The target is an HTH luxR-type domain-containing protein from Bacillales.

Target sequence: MPFLYKLTELGNITFDQLPSRILTRREWEVLQLLADGHNNKSISVRLFVSESTVKNHLSSIMRKLKVNDRTAAVIKALRNNWVS

Starting binder sequence: SQIKRMEARWELWVRLEQLFKAFFKIRDAPPEERGPLIRRFERLKRGFLRALKRIAKRFPGDEALQSLIAKLRAKVKEVDAEVKRIEEEDANQ

All structures and binding outcomes described here come from computational prediction, and none has been measured experimentally.

## Step 1: M6W/K21T

The binder substitutions M6W/K21T come out far behind the starting design in the prediction. M6 lies against target W28, E29, Q32 and L33, whereas tryptophan misses E29, and T21 only grazes target F15, which the lysine rested on. Hydrogen bonds from binder Q2 to target R46 and from binder K75 to the target L10 backbone also disappear. A rigid ring may fit less well than flexible methionine, though either substitution could be responsible.

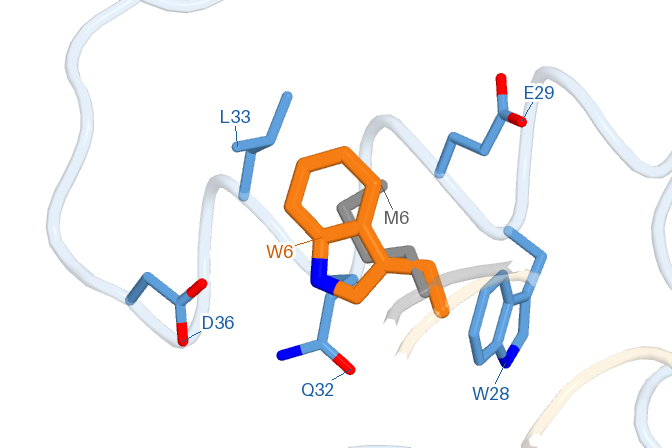
Binder M6W beside target W28, E29, Q32, L33 and D36, with the old side chain gray, the new one orange and target residues blue. The close-ups each come from a single predicted structure, whose polar contacts are dashed; only those that persist from model to model count as bonds in the text.

## Step 2: E7N/F24L

With E7N/F24L, predicted binding is reduced. Binder N7 gains a hydrogen bond to target R25, and L24 keeps the phenylalanine's contact with target F15. Elsewhere, binder K71 loses its hydrogen bond to target N81. The local contacts do not explain the decline, and the starting design stays in place.

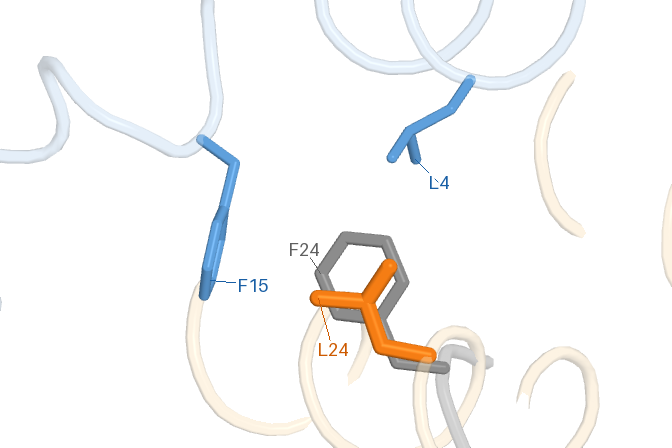
Binder F24L with target L4 and F15.

## Step 3: E7A/E17S/K75A

E7A/E17S/K75A falls behind in the prediction. Binder position 7 remains marginal, but E17 had lain along target L18 and R21 and hydrogen-bonded to S20, all of which serine scarcely reaches. A75 gives up the lysine's hydrogen bonds to the backbone of target L10 and I13. Both long side chains probably matter for their reach as well as their polar tips.

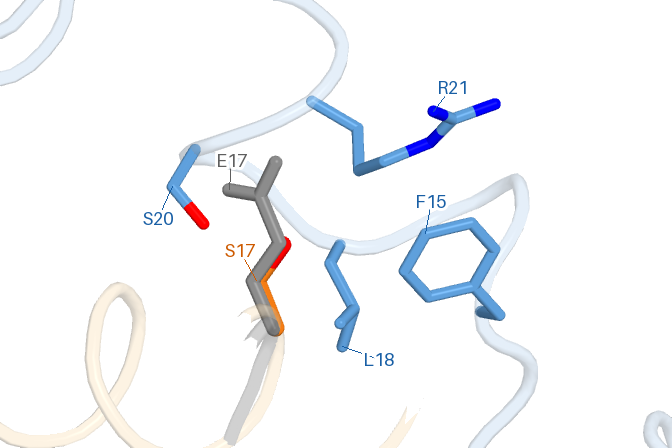
Binder E17S with target F15, L18, S20 and R21.

## Step 4: F20Y/E78L

Predicted binding drops with F20Y/E78L. Binder F20 sits against target T14, F15 and L18, and tyrosine keeps only the latter two. L78 loses the glutamate's contact with target L10, and the bond between binder K71 and target N81 goes too. The added hydroxyl may shift the ring on this largely nonpolar patch, but its effect cannot be separated from that of E78L.

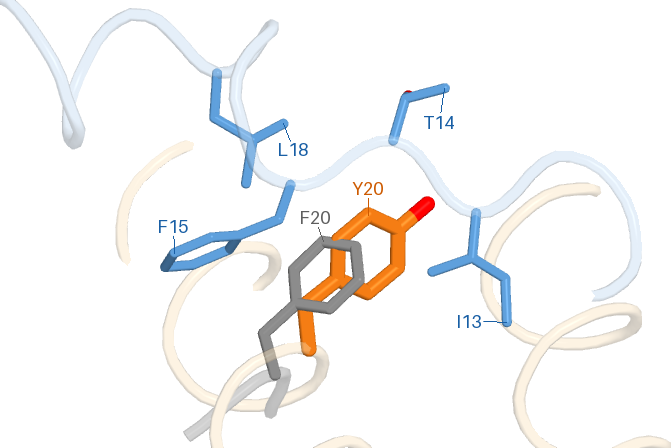
Binder F20Y with target I13, T14, F15 and L18.

## Step 5: R9V/F24L/K71M

R9V/F24L/K71M comes out ahead in the prediction and becomes the best design so far. Binder V9 and L24 maintain the contacts with target W28 and F15, respectively. On the binder's third helix, M71 trades the lysine's hydrogen bond to target N81 for contact with L10, I13 and N81. Binder R5 gains a hydrogen bond to target S84 and binder W13 reaches target W28, while binder K75 loses its bond to the target L10 backbone.

Methionine plausibly suits this spot because it covers nonpolar side chains without burying a charge, although no substitution is tested alone. F24L also appeared in step 2, so a substitution in a losing combination need not be harmful itself.

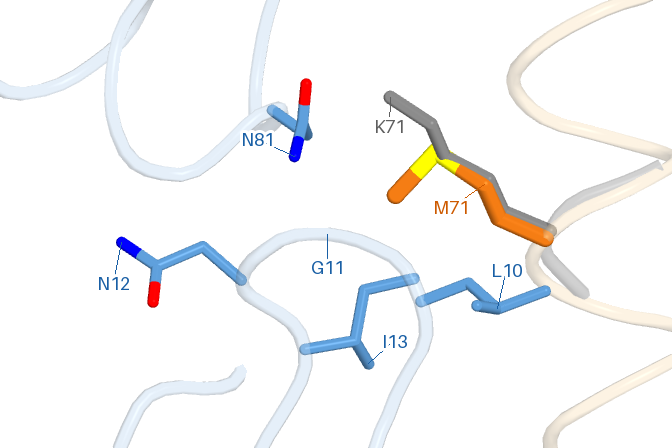
Binder K71M with target L10, G11, N12, I13 and N81.

## Step 6: E7D/F20D

Adding E7D/F20D to the best design so far reduces predicted binding. Binder D7 forms a salt bridge with target R25 but sits near the like-charged target E29. Binder D20 and E17 both pair with target R21, yet the phenylalanine's cover over target T14, F15 and L18 is gone. The new charge pairs apparently do not repay the lost nonpolar contact and possible repulsion.

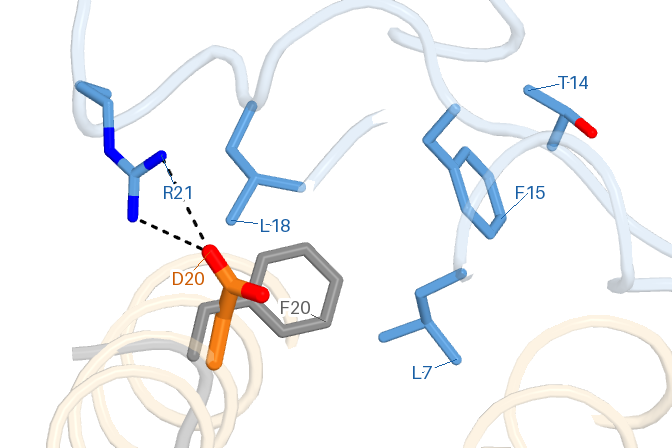
Binder F20D with target L7, T14, F15, L18 and R21.

## Step 7: R5K/W10I/K75R

R5K/W10I/K75R lands far behind in the prediction. The variant cannot be placed reliably on the target, so only the old contacts offer clues. Binder W10 spanned target P19, S20, T24, R25 and W28, while binder R5 and K75 hydrogen-bonded to target S84 and I13. The other two substitutions conserve charge, making the loss of the broad tryptophan ring the likeliest cause.

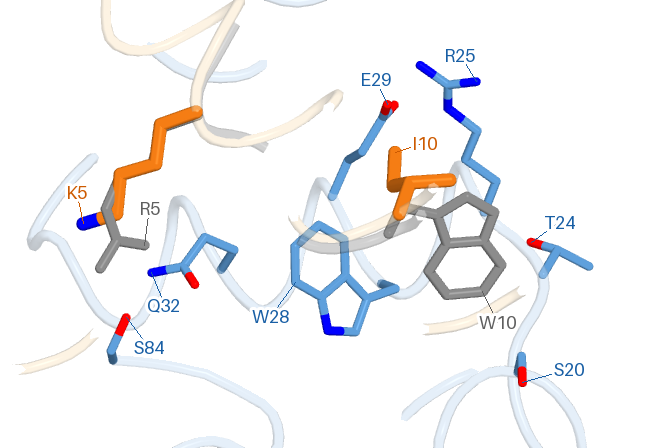
Binder W10I and R5K, laid onto the earlier design's pose, with target S20, T24, R25, W28, E29, Q32 and S84.

## Step 8: Q2F/K21D

Predicted binding is weaker with Q2F/K21D. Binder F2 touches target L33 and R46 but cannot make the glutamine's hydrogen bonds to D36 and R46. Binder D21 still contacts target F15. A polar side chain may suit the charged pair better, and a short carboxylate may be a poorer neighbor for F15 than lysine's hydrocarbon stem.

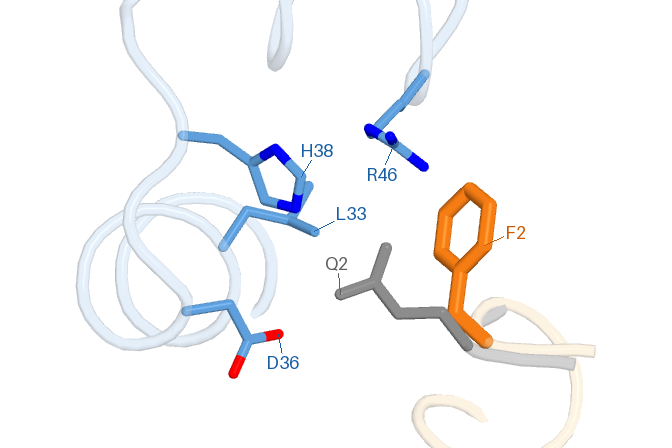
Binder Q2F with target L33, D36, H38 and R46.

## Step 9: E17D/K21R/F23W

The prediction puts E17D/K21R/F23W behind the best design so far. Binder D17 gains a salt bridge to target R21 but loses the hydrogen bond to S20, perhaps because it is one carbon shorter. The binder's new R21 keeps contact with target F15 while bringing positive charge near the target's own R21. At binder position 23, contact shifts from target Y5 to L4. Even substitutions that conserve charge can disturb the fit.

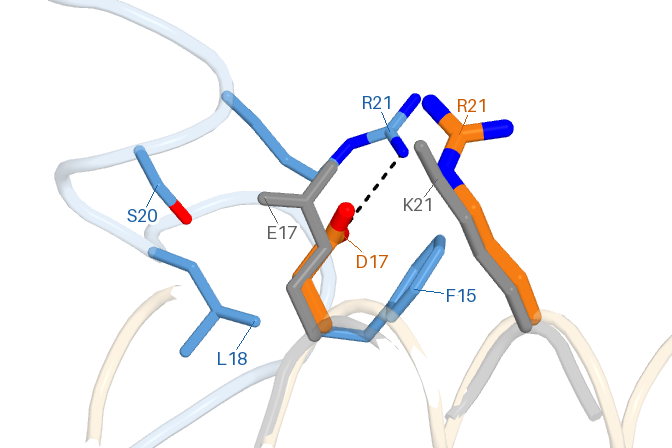
Binder E17D and K21R with target F15, L18, S20 and R21.

## Step 10: W13V/E17S/A64N

W13V/E17S/A64N greatly reduces predicted binding, leaving the binder's placement uncertain. Binder W13 had nestled among target I13, L18, P19, W28, N81 and W82 and hydrogen-bonded to the W82 backbone. Valine can neither fill that space nor donate that bond. Binder A64 only brushed target S84, and E17S still allowed a defined complex in step 3, so suspicion falls mainly on W13V.

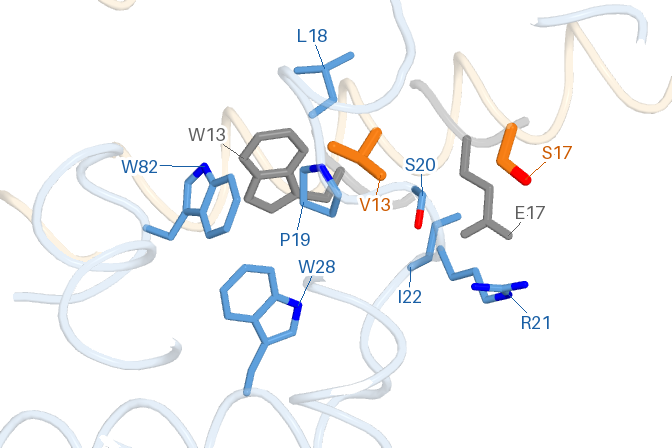
Binder W13V and E17S with target L18, P19, S20, R21, I22, W28 and W82.

## Step 11: R27Y/E78Q/E89L

R27Y/E78Q/E89L comes out behind in the prediction. Binder Y27 reaches target M1, F3 and L4, where arginine only skimmed Y5. Binder position 78 switches from target T8 to L10, and position 89 stays clear of the target. The contacts do not account for the result, but they show that touching more of the target's N-terminus is no guarantee of improvement.

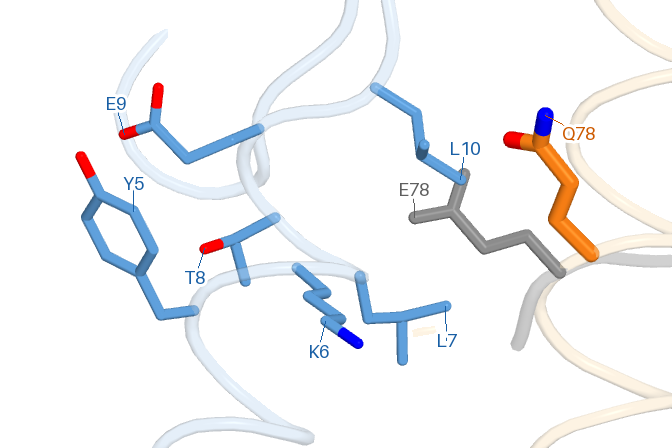
Binder E78Q with target Y5, K6, L7, T8, E9 and L10.

## Step 12: W10M/E78I

With W10M/E78I, predicted binding falls sharply and no dependable arrangement of the complex emerges. Binder E78 had touched only target T8, and its earlier replacements left a defined interface. Both replacements of binder W10 coincide with losing that interface, which suggests that aliphatic side chains cannot match its flat ring between target P19 and W28.

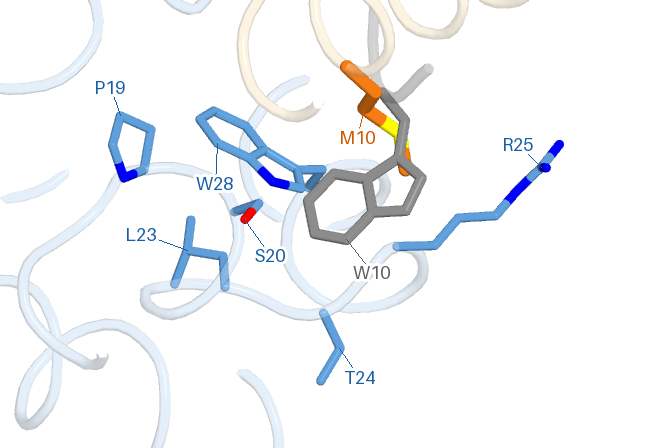
Binder W10M with target P19, S20, L23, T24, R25 and W28.

## Step 13: E17S/F20L/K75R

Predicted binding is reduced by E17S/F20L/K75R. Binder S17 again loses the hydrogen bond to target S20, and L20 retains only target F15 of the phenylalanine's three partners. Binder R75 lies against target G11 and I13 without the lysine's backbone hydrogen bond. Each substitution gives something up, and at position 20 hydrophobicity alone seems insufficient.

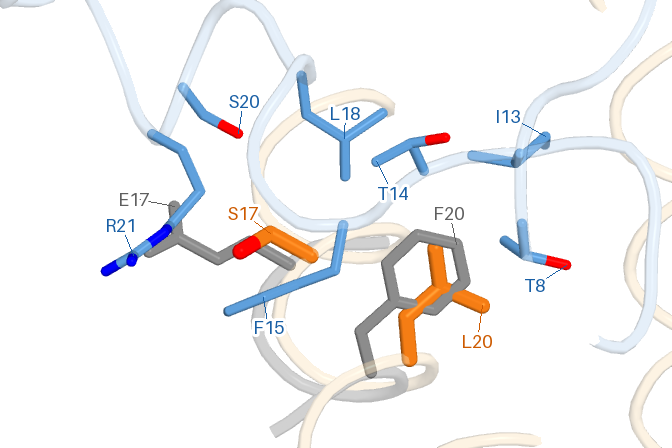
Binder F20L and E17S with target T8, I13, T14, F15, L18, S20 and R21.

## Step 14: E17R/F20V/L72P

E17R/F20V/L72P trails by a wide margin in the prediction, with no trustworthy binding position. Arginine at binder position 17 would face the positive target R21, and valine would cover less of target T14, F15 and L18 than F20 did. Binder L72 hardly met target I13, but proline could disrupt the third helix. Any of these could contribute.

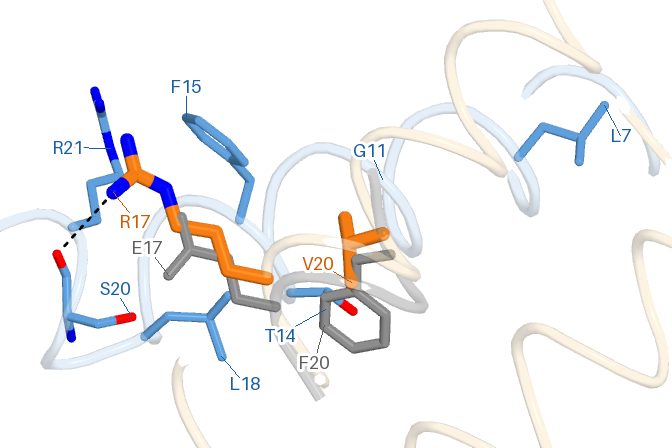
Binder E17R and F20V with target L7, G11, T14, F15, L18, S20 and R21.

## Step 15: I3E/V79L

I3E/V79L improves predicted binding, and both substitutions are carried forward in the best design so far. Binder E3 only fleetingly meets target R46 and F48, and position 79 has no lasting target contact before or after. A few contacts even fade, including that of binder F20 with target L18. The contacts therefore do not explain the gain. Attraction to target R46 is possible, as is a steadier binder, since glutamate and leucine favor helices more than the branched residues they replace.

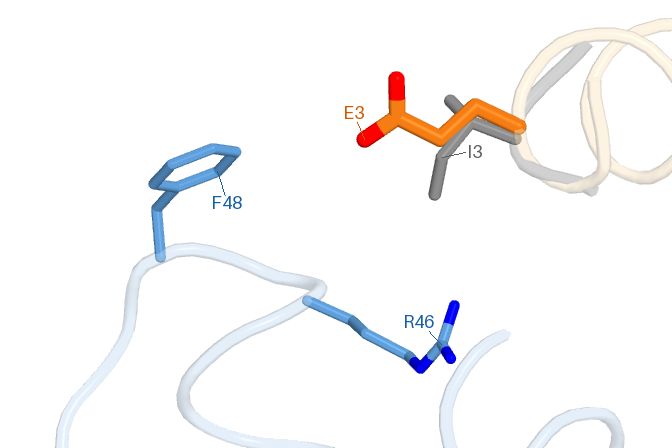
Binder I3E with target R46 and F48.

## Step 16: Q2D/E7Y/M71F

Against this updated design, Q2D/E7Y/M71F comes out behind in the prediction. Binder D2 forms a salt bridge with target R46 but replaces a hydrogen bond to D36 with likely repulsion. Binder Y7 remains peripheral. F71 keeps target I13 but loses N81, and neighboring binder K75 loses its bond to the target I13 backbone, perhaps because the ring adapts less readily than methionine.

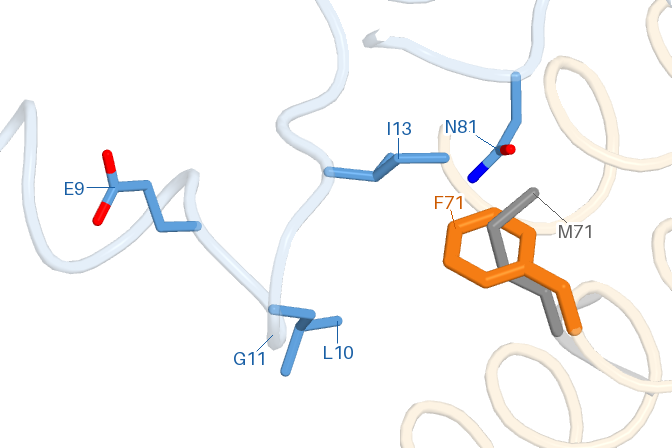
Binder M71F with target E9, L10, G11, I13 and N81.

## Step 17: R5S/E17L

Predicted binding is much reduced with R5S/E17L, and the binder's location becomes unclear. Serine is probably too short to reproduce binder R5's hydrogen bond to target S84. Leucine might cover target F15 and L18, but its side chain cannot bond to S20 as binder E17 did. Their separate costs are unknown.

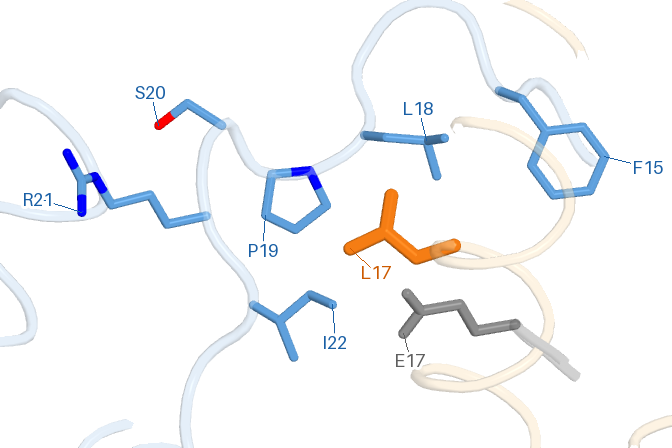
Binder E17L with target F15, L18, P19, S20, R21 and I22.

## Step 18: V9A/W13M/F20W

V9A/W13M/F20W falls far behind in the prediction, without a well-defined complex. Alanine offers target W28 less surface than binder V9, and tryptophan may crowd binder F20's place against target T14 and F15. Methionine lacks binder W13's ring and its hydrogen bond to the target W82 backbone. Together with step 10, this points to W13 as an anchor, though neither step isolates it.

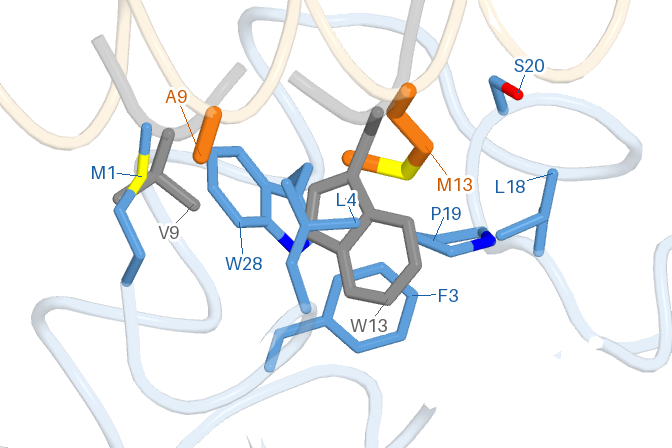
Binder W13M and V9A with target M1, F3, L4, L18, P19, S20 and W28.

## The resulting design

The best design overall carries I3E/R9V/F24L/K71M/V79L, from steps 5 and 15. It comes out far ahead of the starting design in predicted binding, and its interface is modelled with confidence.

Final binder sequence: SQEKRMEAVWELWVRLEQLFKAFLKIRDAPPEERGPLIRRFERLKRGFLRALKRIAKRFPGDEALQSLIAMLRAKVKELDAEVKRIEEEDANQ

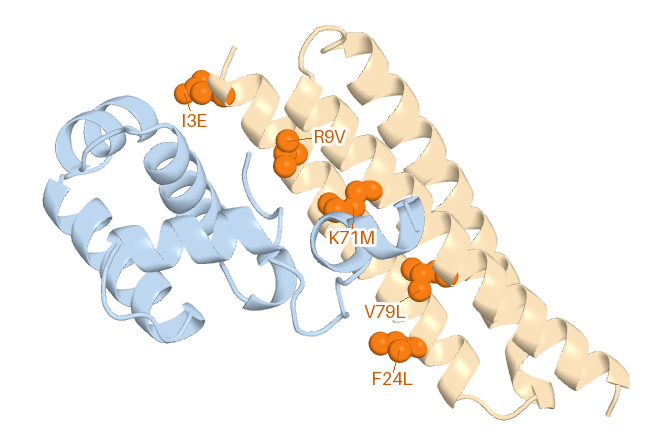
The whole final complex, with the target pale blue, the binder pale orange and side chains that differ from the start as orange spheres.

## What this target wants from a binder

The predictions favor a first helix built around two tryptophans: binder W10 across target P19, S20, T24, R25 and W28, and binder W13 among target L18, P19, N81 and W82. Nonpolar side chains extend this core, with binder M6 and V9 at target W28, binder L16 at target L18, and binder F20 and L24 at target F15, which the stem of binder K21 also touches. On the third helix, flexible M71 suits target I13 and N81.

The favored polar residues are long enough to reach their partners: binder Q2 to target D36, R5 to target S84, E17 to target S20, and K75 to the target I13 backbone.

The predictions argue against shrinking either tryptophan, replacing F20 or E17, placing like charges together, or trading a close fit for a salt bridge. Because every step combines substitutions, these preferences are inferences, strongest where several variants agree.